Changing a minibinder against a bacterial nucleoside 2-deoxyribosyltransferase

The binder covers a largely helical surface of its target, a bacterial nucleoside 2-deoxyribosyltransferase, where aromatic and aliphatic side chains lie among polar and charged ones. It is a 91-residue minibinder that meets this surface with its second and third helices. Every structure here, and every gain, loss or tie, is a computational estimate rather than a measurement.

Target sequence: MRIFIICSVRNVDAPYFDTVNAYARKLEIQGHRVHLPARDTNQNKPGITICRQNLENIRRADEVHIFYNGRSQGTHFDMGMAFSLGKPIVVVKNEPYGEGKSFPRMLDEWMVANGGTHSI

Starting binder: MSREERRELRRRFLRIHDEFLEEIEEAEDEDGELAPFFELLAEAFRDFYEMGRREGPDEDDEDYDEFLEEIIELLERARRNFRRRRRRRRQ

Predicted starting complex, target first:
Amino acid sequence: MRIFIICSVRNVDAPYFDTVNAYARKLEIQGHRVHLPARDTNQNKPGITICRQNLENIRRADEVHIFYNGRSQGTHFDMGMAFSLGKPIVVVKNEPYGEGKSFPRMLDEWMVANGGTHSI
Amino acid sequence: MSREERRELRRRFLRIHDEFLEEIEEAEDEDGELAPFFELLAEAFRDFYEMGRREGPDEDDEDYDEFLEEIIELLERARRNFRRRRRRRRQ
């Protein structure tokens, strides 16, 4: 299965980085093809080029797995592309939310509507 | 792409984006599950549009223009999916 991981690349601490990489390795040990942007996309390219590469890889993906970060505009943009393409999602990490509109709430609702799961 | 074509592309994005937000607002009480998501999705694509506008829409940036075309296509797909979902709820 081809899996695209939506995660923050910039402004991340070492525990976050270790968690995301360990998750990607776990999937690869299970036999999946994993695209992890921090590892597999050339981050030295202009931001538009990076976004276009992410879109291409999301199109190819069978599932999109999400480490949500509310401070990451790149995370929000990639989520928009995955939703527009109708990709199944797995929410690996979310954030707390209250009543009202928010991306963390939308992720849980998207997961329920599309039969996705919340995974740690 | 010519300067006039770039300006028309950007006007087309704004038109579709604004129309979609109006449609979401009209349906908000009818589709409480995903209407807020469609609104937040449109806002994320608007942020991409604003990034290109700050870098100068009159400047030659072929990568931005090509990607904006793809973003418009994705926004139109999202709008079609929203309309299809809305029709099913009414049935």

Each mutant is made from and compared with the template, meaning the best design so far. All changes are in the binder.

Binder Phe45, in the second helix, rests against target Phe77, Gly80 and Met81. Does changing Phe45 to Pro improve predicted binding?

Result: No, predicted binding declines, and the mutant cannot be placed on the target with confidence. Proline removes the aromatic ring and lacks the backbone NH that a helix needs, so both packing and helix shape probably suffer.

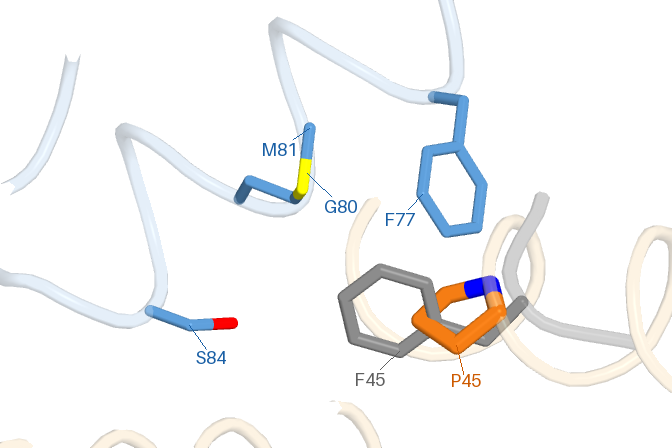
Phe45 to Pro near target Phe77, Gly80, Met81 and Ser84, with the old side chain gray, the new one orange and target residues blue. Throughout, dashed lines are the polar contacts of just the one model drawn; a bond that most other predictions lack is treated as absent in the text.

Binder Glu39, in the same helix, forms a salt bridge with target Lys101. Does Glu39 to Lys affect how the binder is predicted to bind?

Result: It seems to: modelled binding weakens, and no reliable bound arrangement emerges. A likely reason is that the negative charge suited to the target's lysine is gone, with a repelling one in its place.

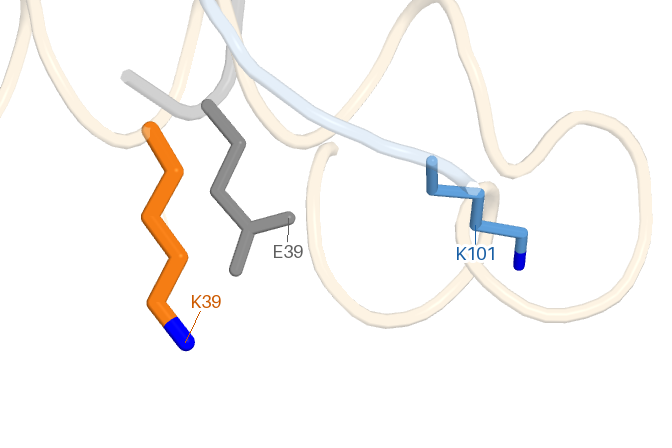
Glu39 to Lys, shown with target Lys101.

Binder Phe48, further along the second helix, touches target Phe77. What does Phe48 to Leu do to predicted affinity?

Result: It raises predicted affinity greatly. Leu48 keeps target Phe77 and adds Cys51. Binder Met51 now reaches target Gly47, binder Glu55 hydrogen bonds to that glycine's backbone, and binder Asn81 meets target Phe83. The smaller, branched side chain may let the helix settle more snugly. This mutant becomes the template.

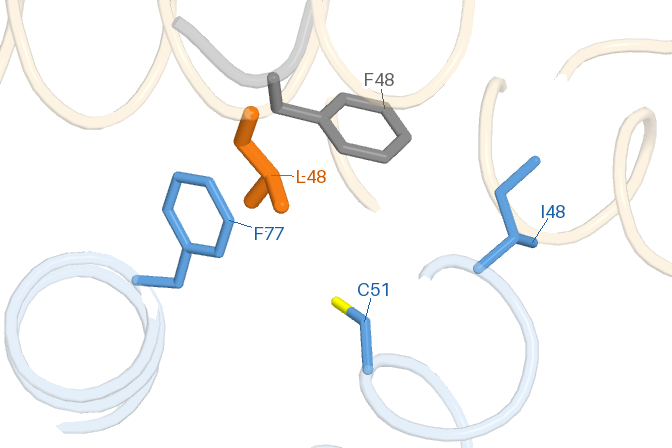
Phe48 to Leu beside target Ile48, Cys51 and Phe77.

In this template, binder Glu39 has no lasting contact with the target. How does predicted affinity respond to Glu39 to Leu?

Result: Predicted affinity falls steeply, and the binder's placement becomes uncertain. The template's contacts do not explain this. Since both lysine and leucine fare badly here, a negative charge near target Lys101 may matter even without a persistent salt bridge.

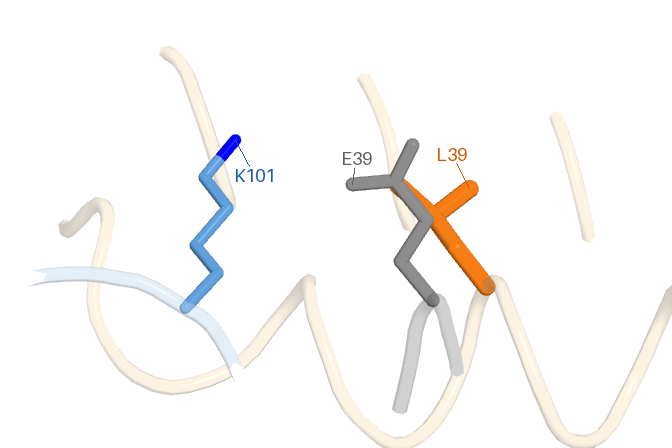
Glu39 to Leu, shown with target Lys101.

Binder Glu55, in the second helix, hydrogen bonds to the backbone of target Gly47 and Ile48 and leans on the isoleucine. Binder Glu73, in the third, pairs with target Arg59. How do Glu55 to Leu and Glu73 to Lys together affect the modelled bound state?

Result: The modelled bound state is strongly destabilised, leaving no trustworthy structure of the complex. Leucine's side chain cannot accept hydrogen bonds, and lysine would be expected to repel the arginine. Either change, or both, could be responsible.

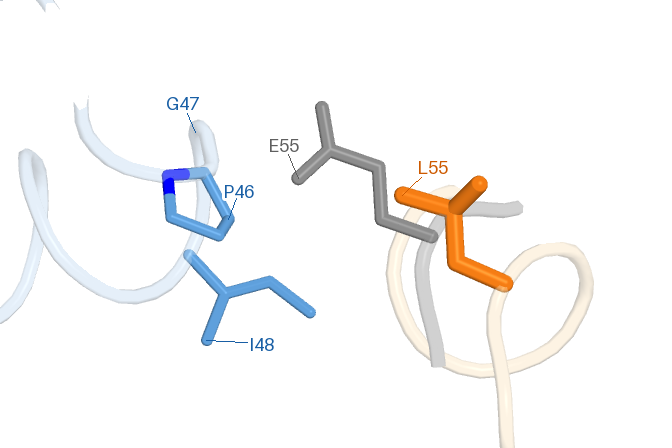
Glu55 to Leu near target Pro46, Gly47 and Ile48.

Binder Glu33 lies in a loop with no regular target partner, while binder Asp63, in the third helix, forms a salt bridge with target Arg52. Does combining Glu33 to Asp with Asp63 to Glu hurt predicted binding?

Result: No, it is predicted to help. Asp33 still has no regular partner. Glu63 trades the salt bridge for contact with target Ile48 and Thr49, including a hydrogen bond to the threonine, and binder Leu40 gains target Met106. Glutamate's extra reach is a plausible cause, although neither change is tested alone. Both are carried forward in the new template.

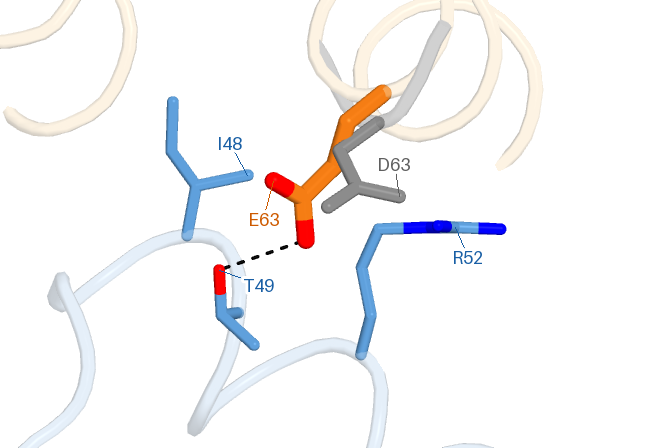
Asp63 to Glu beside target Ile48, Thr49 and Arg52.

Binder Phe45 now lies against target Gly80 and Ser84. Compared with the template, does Phe45 to Tyr improve predicted binding?

Result: No, predicted binding declines sharply. Tyr45 stays on target Gly80 and hydrogen bonds to its backbone and to Ser84. However, binder Leu40 loses target Met106, and binder Glu73 loses its salt bridge to target Arg59. Making room for the hydroxyl may shift the binder, costing more than the new bonds return.

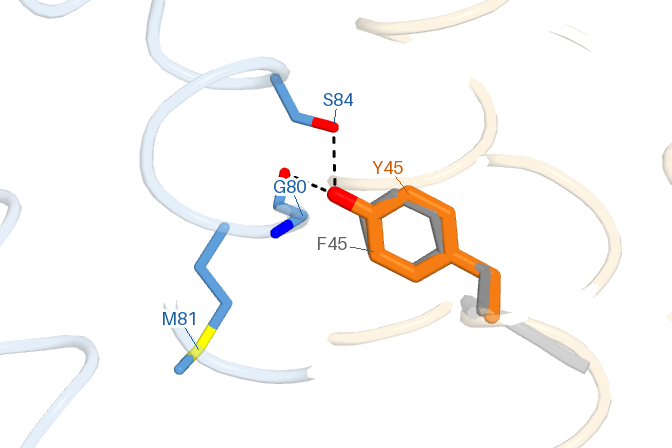
Phe45 to Tyr beside target Gly80, Met81 and Ser84.

Early in the second helix, binder Phe37 touches target Met106 and Trp110, and binder Leu40 touches target Lys101, Ser102, Phe103 and Met106. Do Phe37 to Tyr and Leu40 to Met together affect predicted binding?

Result: They do not appear to, as predicted binding stays about level. Both positions keep their partners, Tyr37 adds target Glu109, and binder Glu63 comes against target Arg52. An aromatic ring and a long nonpolar chain remain in place, which probably explains the tolerance. The template is unchanged.

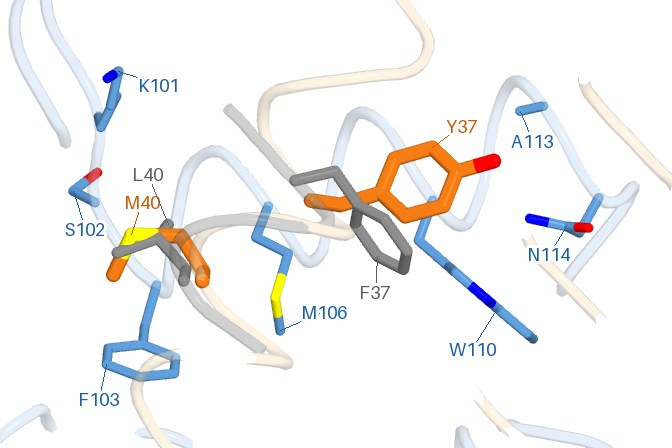
Leu40 to Met and Phe37 to Tyr, with target residues including Lys101, Phe103, Met106 and Trp110.

Binder Phe67, in the third helix, sits against target Ile48, Cys51 and Arg52. What does Phe67 to Glu do to predicted affinity?

Result: It lowers predicted affinity greatly, and no dependable binding position is found. Although an arginine is close, a carboxylate is probably a poor substitute for a ring that covers the nonpolar isoleucine and cysteine.

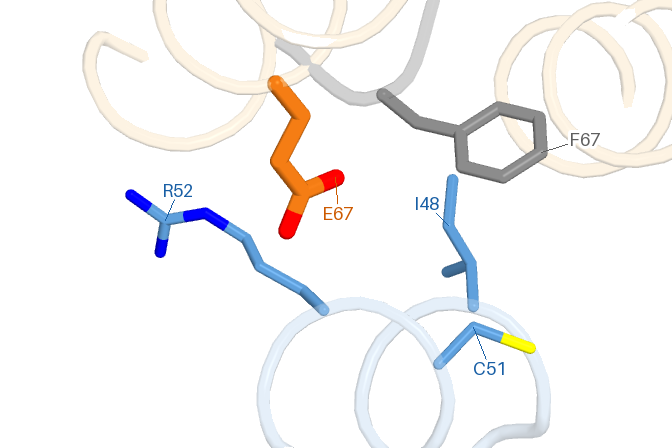
Phe67 to Glu near target Ile48, Cys51 and Arg52.

Binder Ala78, later in the third helix, only grazes target Ser84. What happens to predicted affinity with Ala78 to Leu?

Result: Predicted affinity rises substantially. Leu78 makes full contact with target Ser84. Binder Leu41 gains target Met79, binder Glu55 settles against target Gly47, and binder Asn81 hydrogen bonds to the backbone of target Phe83. Leucine suits a helix and likely fills space that alanine leaves empty. This mutant becomes the template.

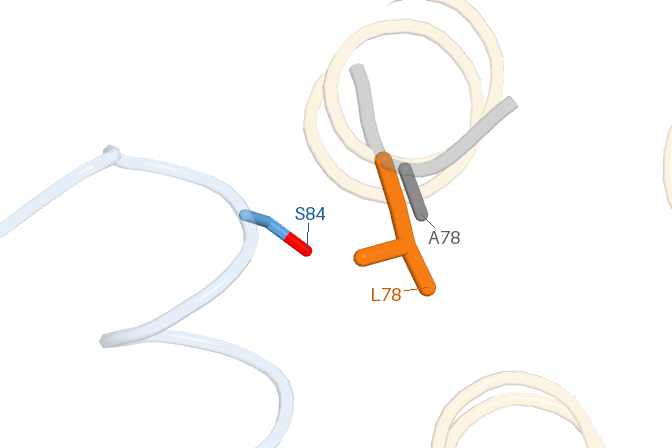
Ala78 to Leu beside target Ser84.

Binder Leu40 still spans target Lys101, Ser102, Phe103 and Met106. How would you characterise the impact of Leu40 to Val on the modelled bound state?

Result: The modelled bound state is destabilised. Val40 keeps only target Phe103 of those partners and picks up His76. Binder Leu41 and Ala44 gain contacts, but the salt bridge from binder Glu39 to target Lys101, present in this template, disappears. Binder Phe45 and Arg77 also lose target Ser84 and Leu85, respectively. Valine seems too short to span this patch.

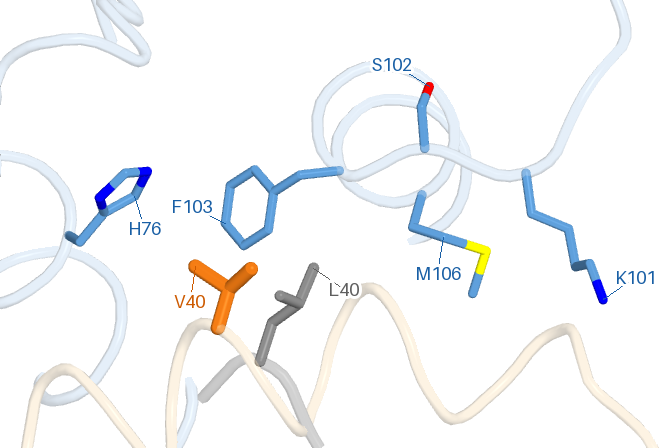
Leu40 to Val among target His76, Lys101, Ser102, Phe103 and Met106.

Binder Leu48 touches target Cys51 and Phe77, while binder Leu40 covers the patch around target Phe103. Does pairing Leu40 to Val with Leu48 to Phe hurt predicted binding?

Result: Yes, predicted binding suffers. Val40 again touches only target His76 and Phe103, and Phe48 lets go of target Cys51. Binder Glu39 loses its salt bridge, and binder Asp47 leaves target Phe77. The valine is unfavourable by itself, so this pair cannot show what the phenylalanine contributes.

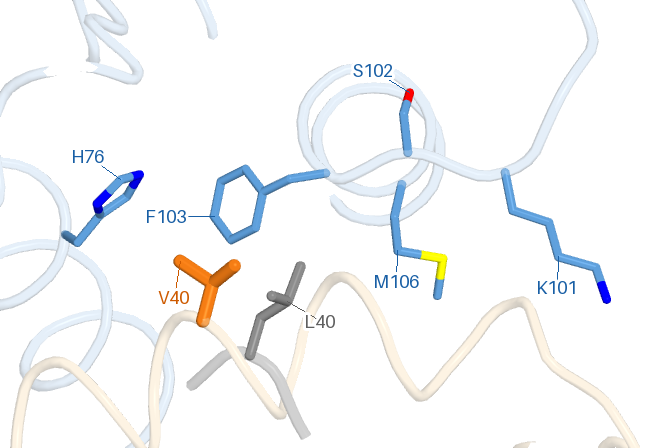
Leu40 to Val, from the paired mutant, near target His76, Lys101, Phe103 and Met106.

Binder Asn81, in the third helix, hydrogen bonds to the backbone of target Phe83 and Ser84. Does Asn81 to Arg improve predicted binding over the template?

Result: No, predicted binding is on a par, and the template keeps asparagine. Arg81 retains the bond to target Phe83 and lies along Ser84, Gly86 and Ile120. The wider contact may simply offset the lost hydrogen bond to the serine.

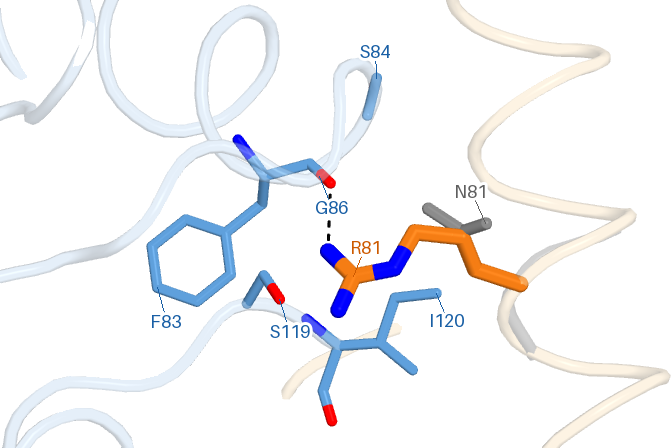
Asn81 to Arg near target Phe83, Ser84, Gly86 and Ile120.

Binder Leu48 contacts target Cys51 and Phe77. Does Leu48 to Phe, on its own, affect predicted binding?

Result: It seems to: modelled binding weakens greatly. Phe48 touches only target Phe77. Binder Phe45 shifts from target Ser84 toward Phe77 and Met81, binder Asp47 loses target Phe77, and binder Met51 loses target Ile48. The ring appears to displace its neighbours, in keeping with the earlier gain from the opposite change.

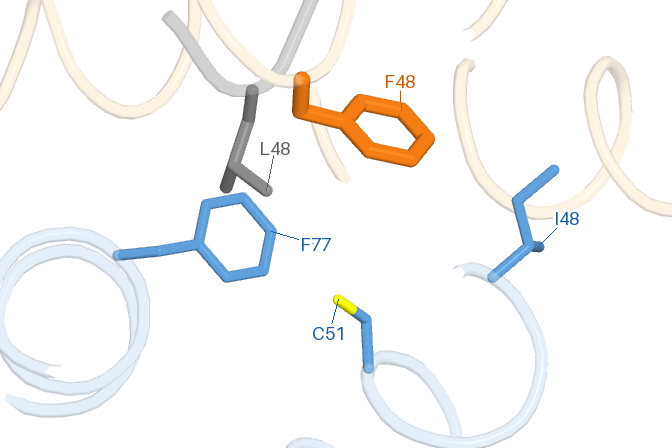
Leu48 to Phe beside target Ile48, Cys51 and Phe77.

Binder Glu69 is in the third helix and makes no consistent contact with the target. What does Glu69 to Ala do to predicted affinity?

Result: It lowers predicted affinity. Ala69 has no consistent contact either. Binder Glu55 slips off target Gly47 and Ile48, and binder Glu63 leaves that isoleucine, while salt bridges form from binder Glu43 to target Lys101 and from binder Glu63 to target Arg52. Any effect is presumably indirect, and the contacts do not reveal how it arises.

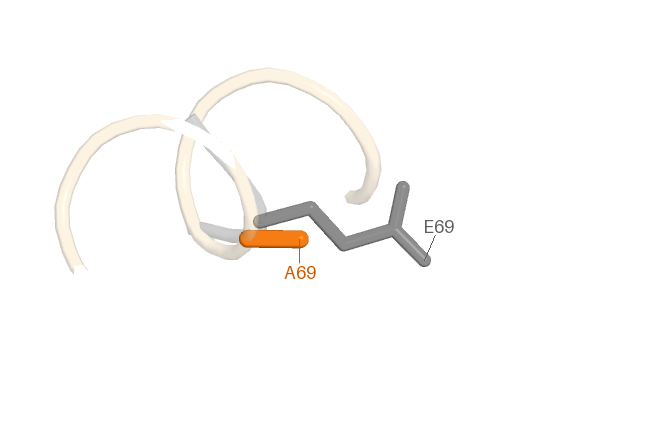
Glu69 to Ala, with no target residue near enough to be drawn.

Binder Gly56, in the loop after the second helix, has no stable target partner. How does predicted affinity respond to Gly56 to Ala?

Result: Predicted affinity holds roughly steady, and the template stays as it is. Ala56 also has no stable partner. Binder Glu55 gains target Pro46, while the backbone of binder Leu74 loses a hydrogen bond to target Ser84. The loop apparently has room for a methyl group.

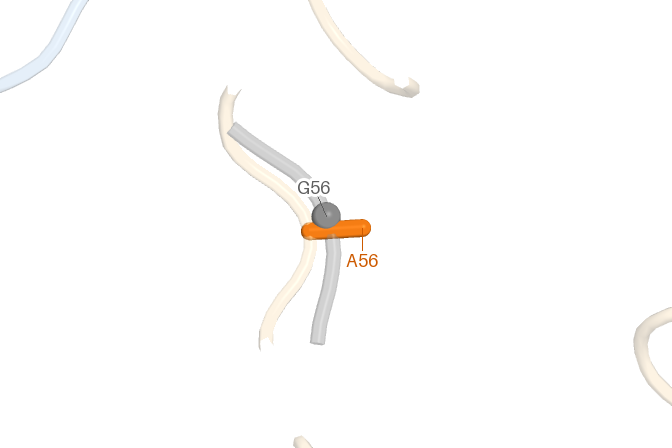
Gly56 to Ala, with no target residue within drawing range.

Binder Leu40 lies across target Lys101, Ser102, Phe103 and Met106. Binder Glu70, in the third helix, forms a salt bridge with target Arg52 and touches Leu55. What is the joint impact of Leu40 to Phe and Glu70 to Trp on the modelled bound state?

Result: The modelled bound state is heavily destabilised. Phe40 keeps only target Phe103 and Met106, while Trp70 touches target Leu55 and Met81 but forms no salt bridge. Despite some new nonpolar contacts, binder Glu55, Glu63 and Phe67 lose target Gly47, Ile48 and Cys51, respectively. Extra bulk and lost charge are both plausible causes, and the changes cannot be judged separately.

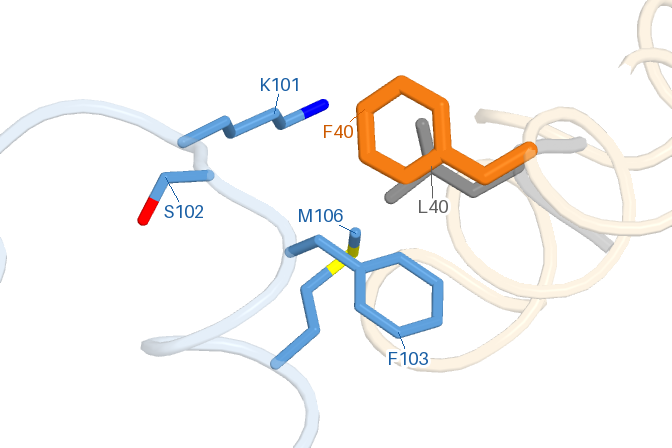
Leu40 to Phe among target Lys101, Ser102, Phe103 and Met106.

Binder Leu48 meets target Cys51 and Phe77, and binder Glu70 meets target Arg52 and Leu55. Do Leu48 to Phe and Glu70 to Asp together hurt predicted binding?

Result: Yes, predicted binding suffers. Phe48 again lacks target Cys51, and binder Asp47 loses target Phe77 and a hydrogen bond to Gln73. The shorter Asp70 keeps target Leu55 but gives up the salt bridge with Arg52, which binder Glu63 takes over. The phenylalanine could account for the decline, so the aspartate's own effect is unclear.

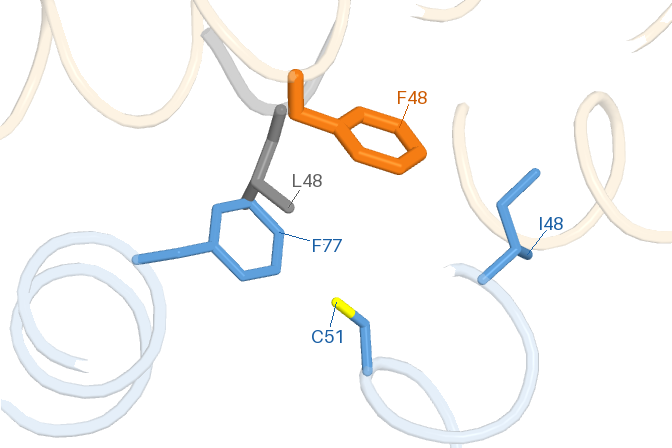
Leu48 to Phe, from the mutant with Asp70, near target Ile48, Cys51 and Phe77.

Binder Pro36, near the start of the second helix, touches target Lys101 and Met106, and binder Leu48 touches target Cys51 and Phe77. Does Pro36 to Asp with Leu48 to Phe improve predicted binding?

Result: No, predicted binding declines. Asp36 keeps only target Lys101, without a salt bridge, and Phe48 exchanges target Cys51 for Ile48. Binder Phe45, Asp47 and Met51 lose target Ser84, Gln73 and Gly47, respectively. The ring probably disturbs its neighbours again. The drop is milder than with Leu48 to Phe alone, for no reason evident in the contacts.

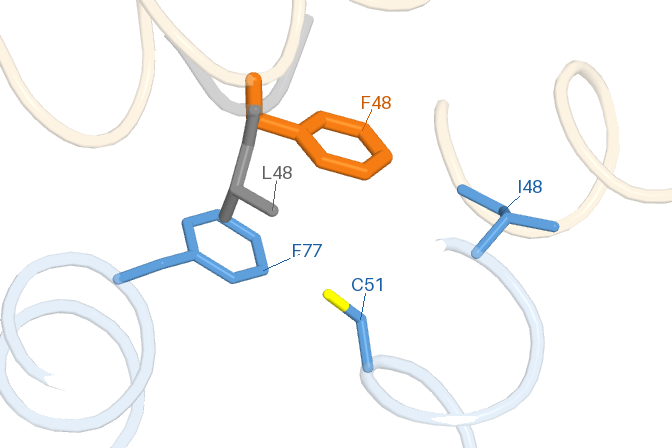
Leu48 to Phe, from the mutant with Asp36, near target Ile48, Cys51 and Phe77.

The best design overall carries Glu33 to Asp, Phe48 to Leu, Asp63 to Glu and Ala78 to Leu. It is predicted to bind far better than the starting binder, and its interface is modelled with confidence.

Final binder: MSREERRELRRRFLRIHDEFLEEIEEAEDEDGDLAPFFELLAEAFRDLYEMGRREGPDEDDEEYDEFLEEIIELLERLRRNFRRRRRRRRQ

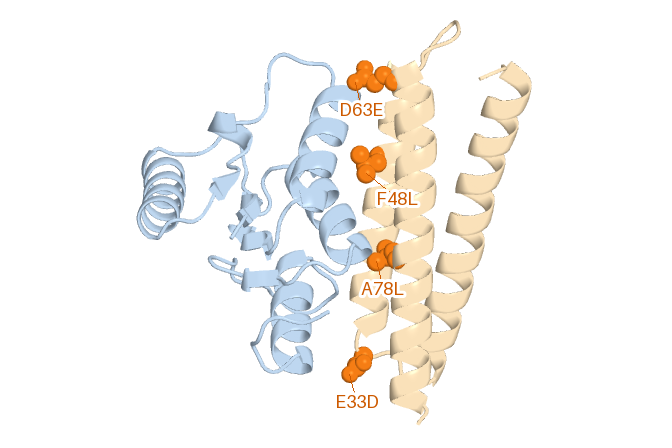
The whole final complex, with the target pale blue, the binder pale orange and side chains that differ from the start as orange spheres.

For this target, the predictions favor a nonpolar core of carefully sized side chains. Leucine at binder position 48, against target Cys51 and Phe77, and leucine at 78, against target Ser84, give the largest computed gains. The models also favor phenylalanine at binder position 45, over target Gly80, and at 67, against target Ile48, Cys51 and Arg52. Around target Phe103, Met106 and Trp110, they suit an aromatic ring at binder position 37 and leucine at 40, with tyrosine and methionine tolerated together.

Around that core, the predictions favor acidic side chains. Binder Glu39 faces target Lys101, and binder Glu69 seems worth keeping despite having no partner. Evidence from paired changes also supports binder Glu55 at the backbone of target Gly47 and Ile48, Glu63 at target Thr49, Glu70 at target Arg52 and Glu73 at target Arg59. Binder position 81 accepts asparagine or arginine, and 56 accepts glycine or alanine.

The predictions argue against proline or tyrosine at binder position 45, phenylalanine at 48, valine at 40, glutamate at 67, and lysine or leucine at 39. A new hydrogen bond or a larger side chain is not enough in these models if the neighbouring residues lose their fit.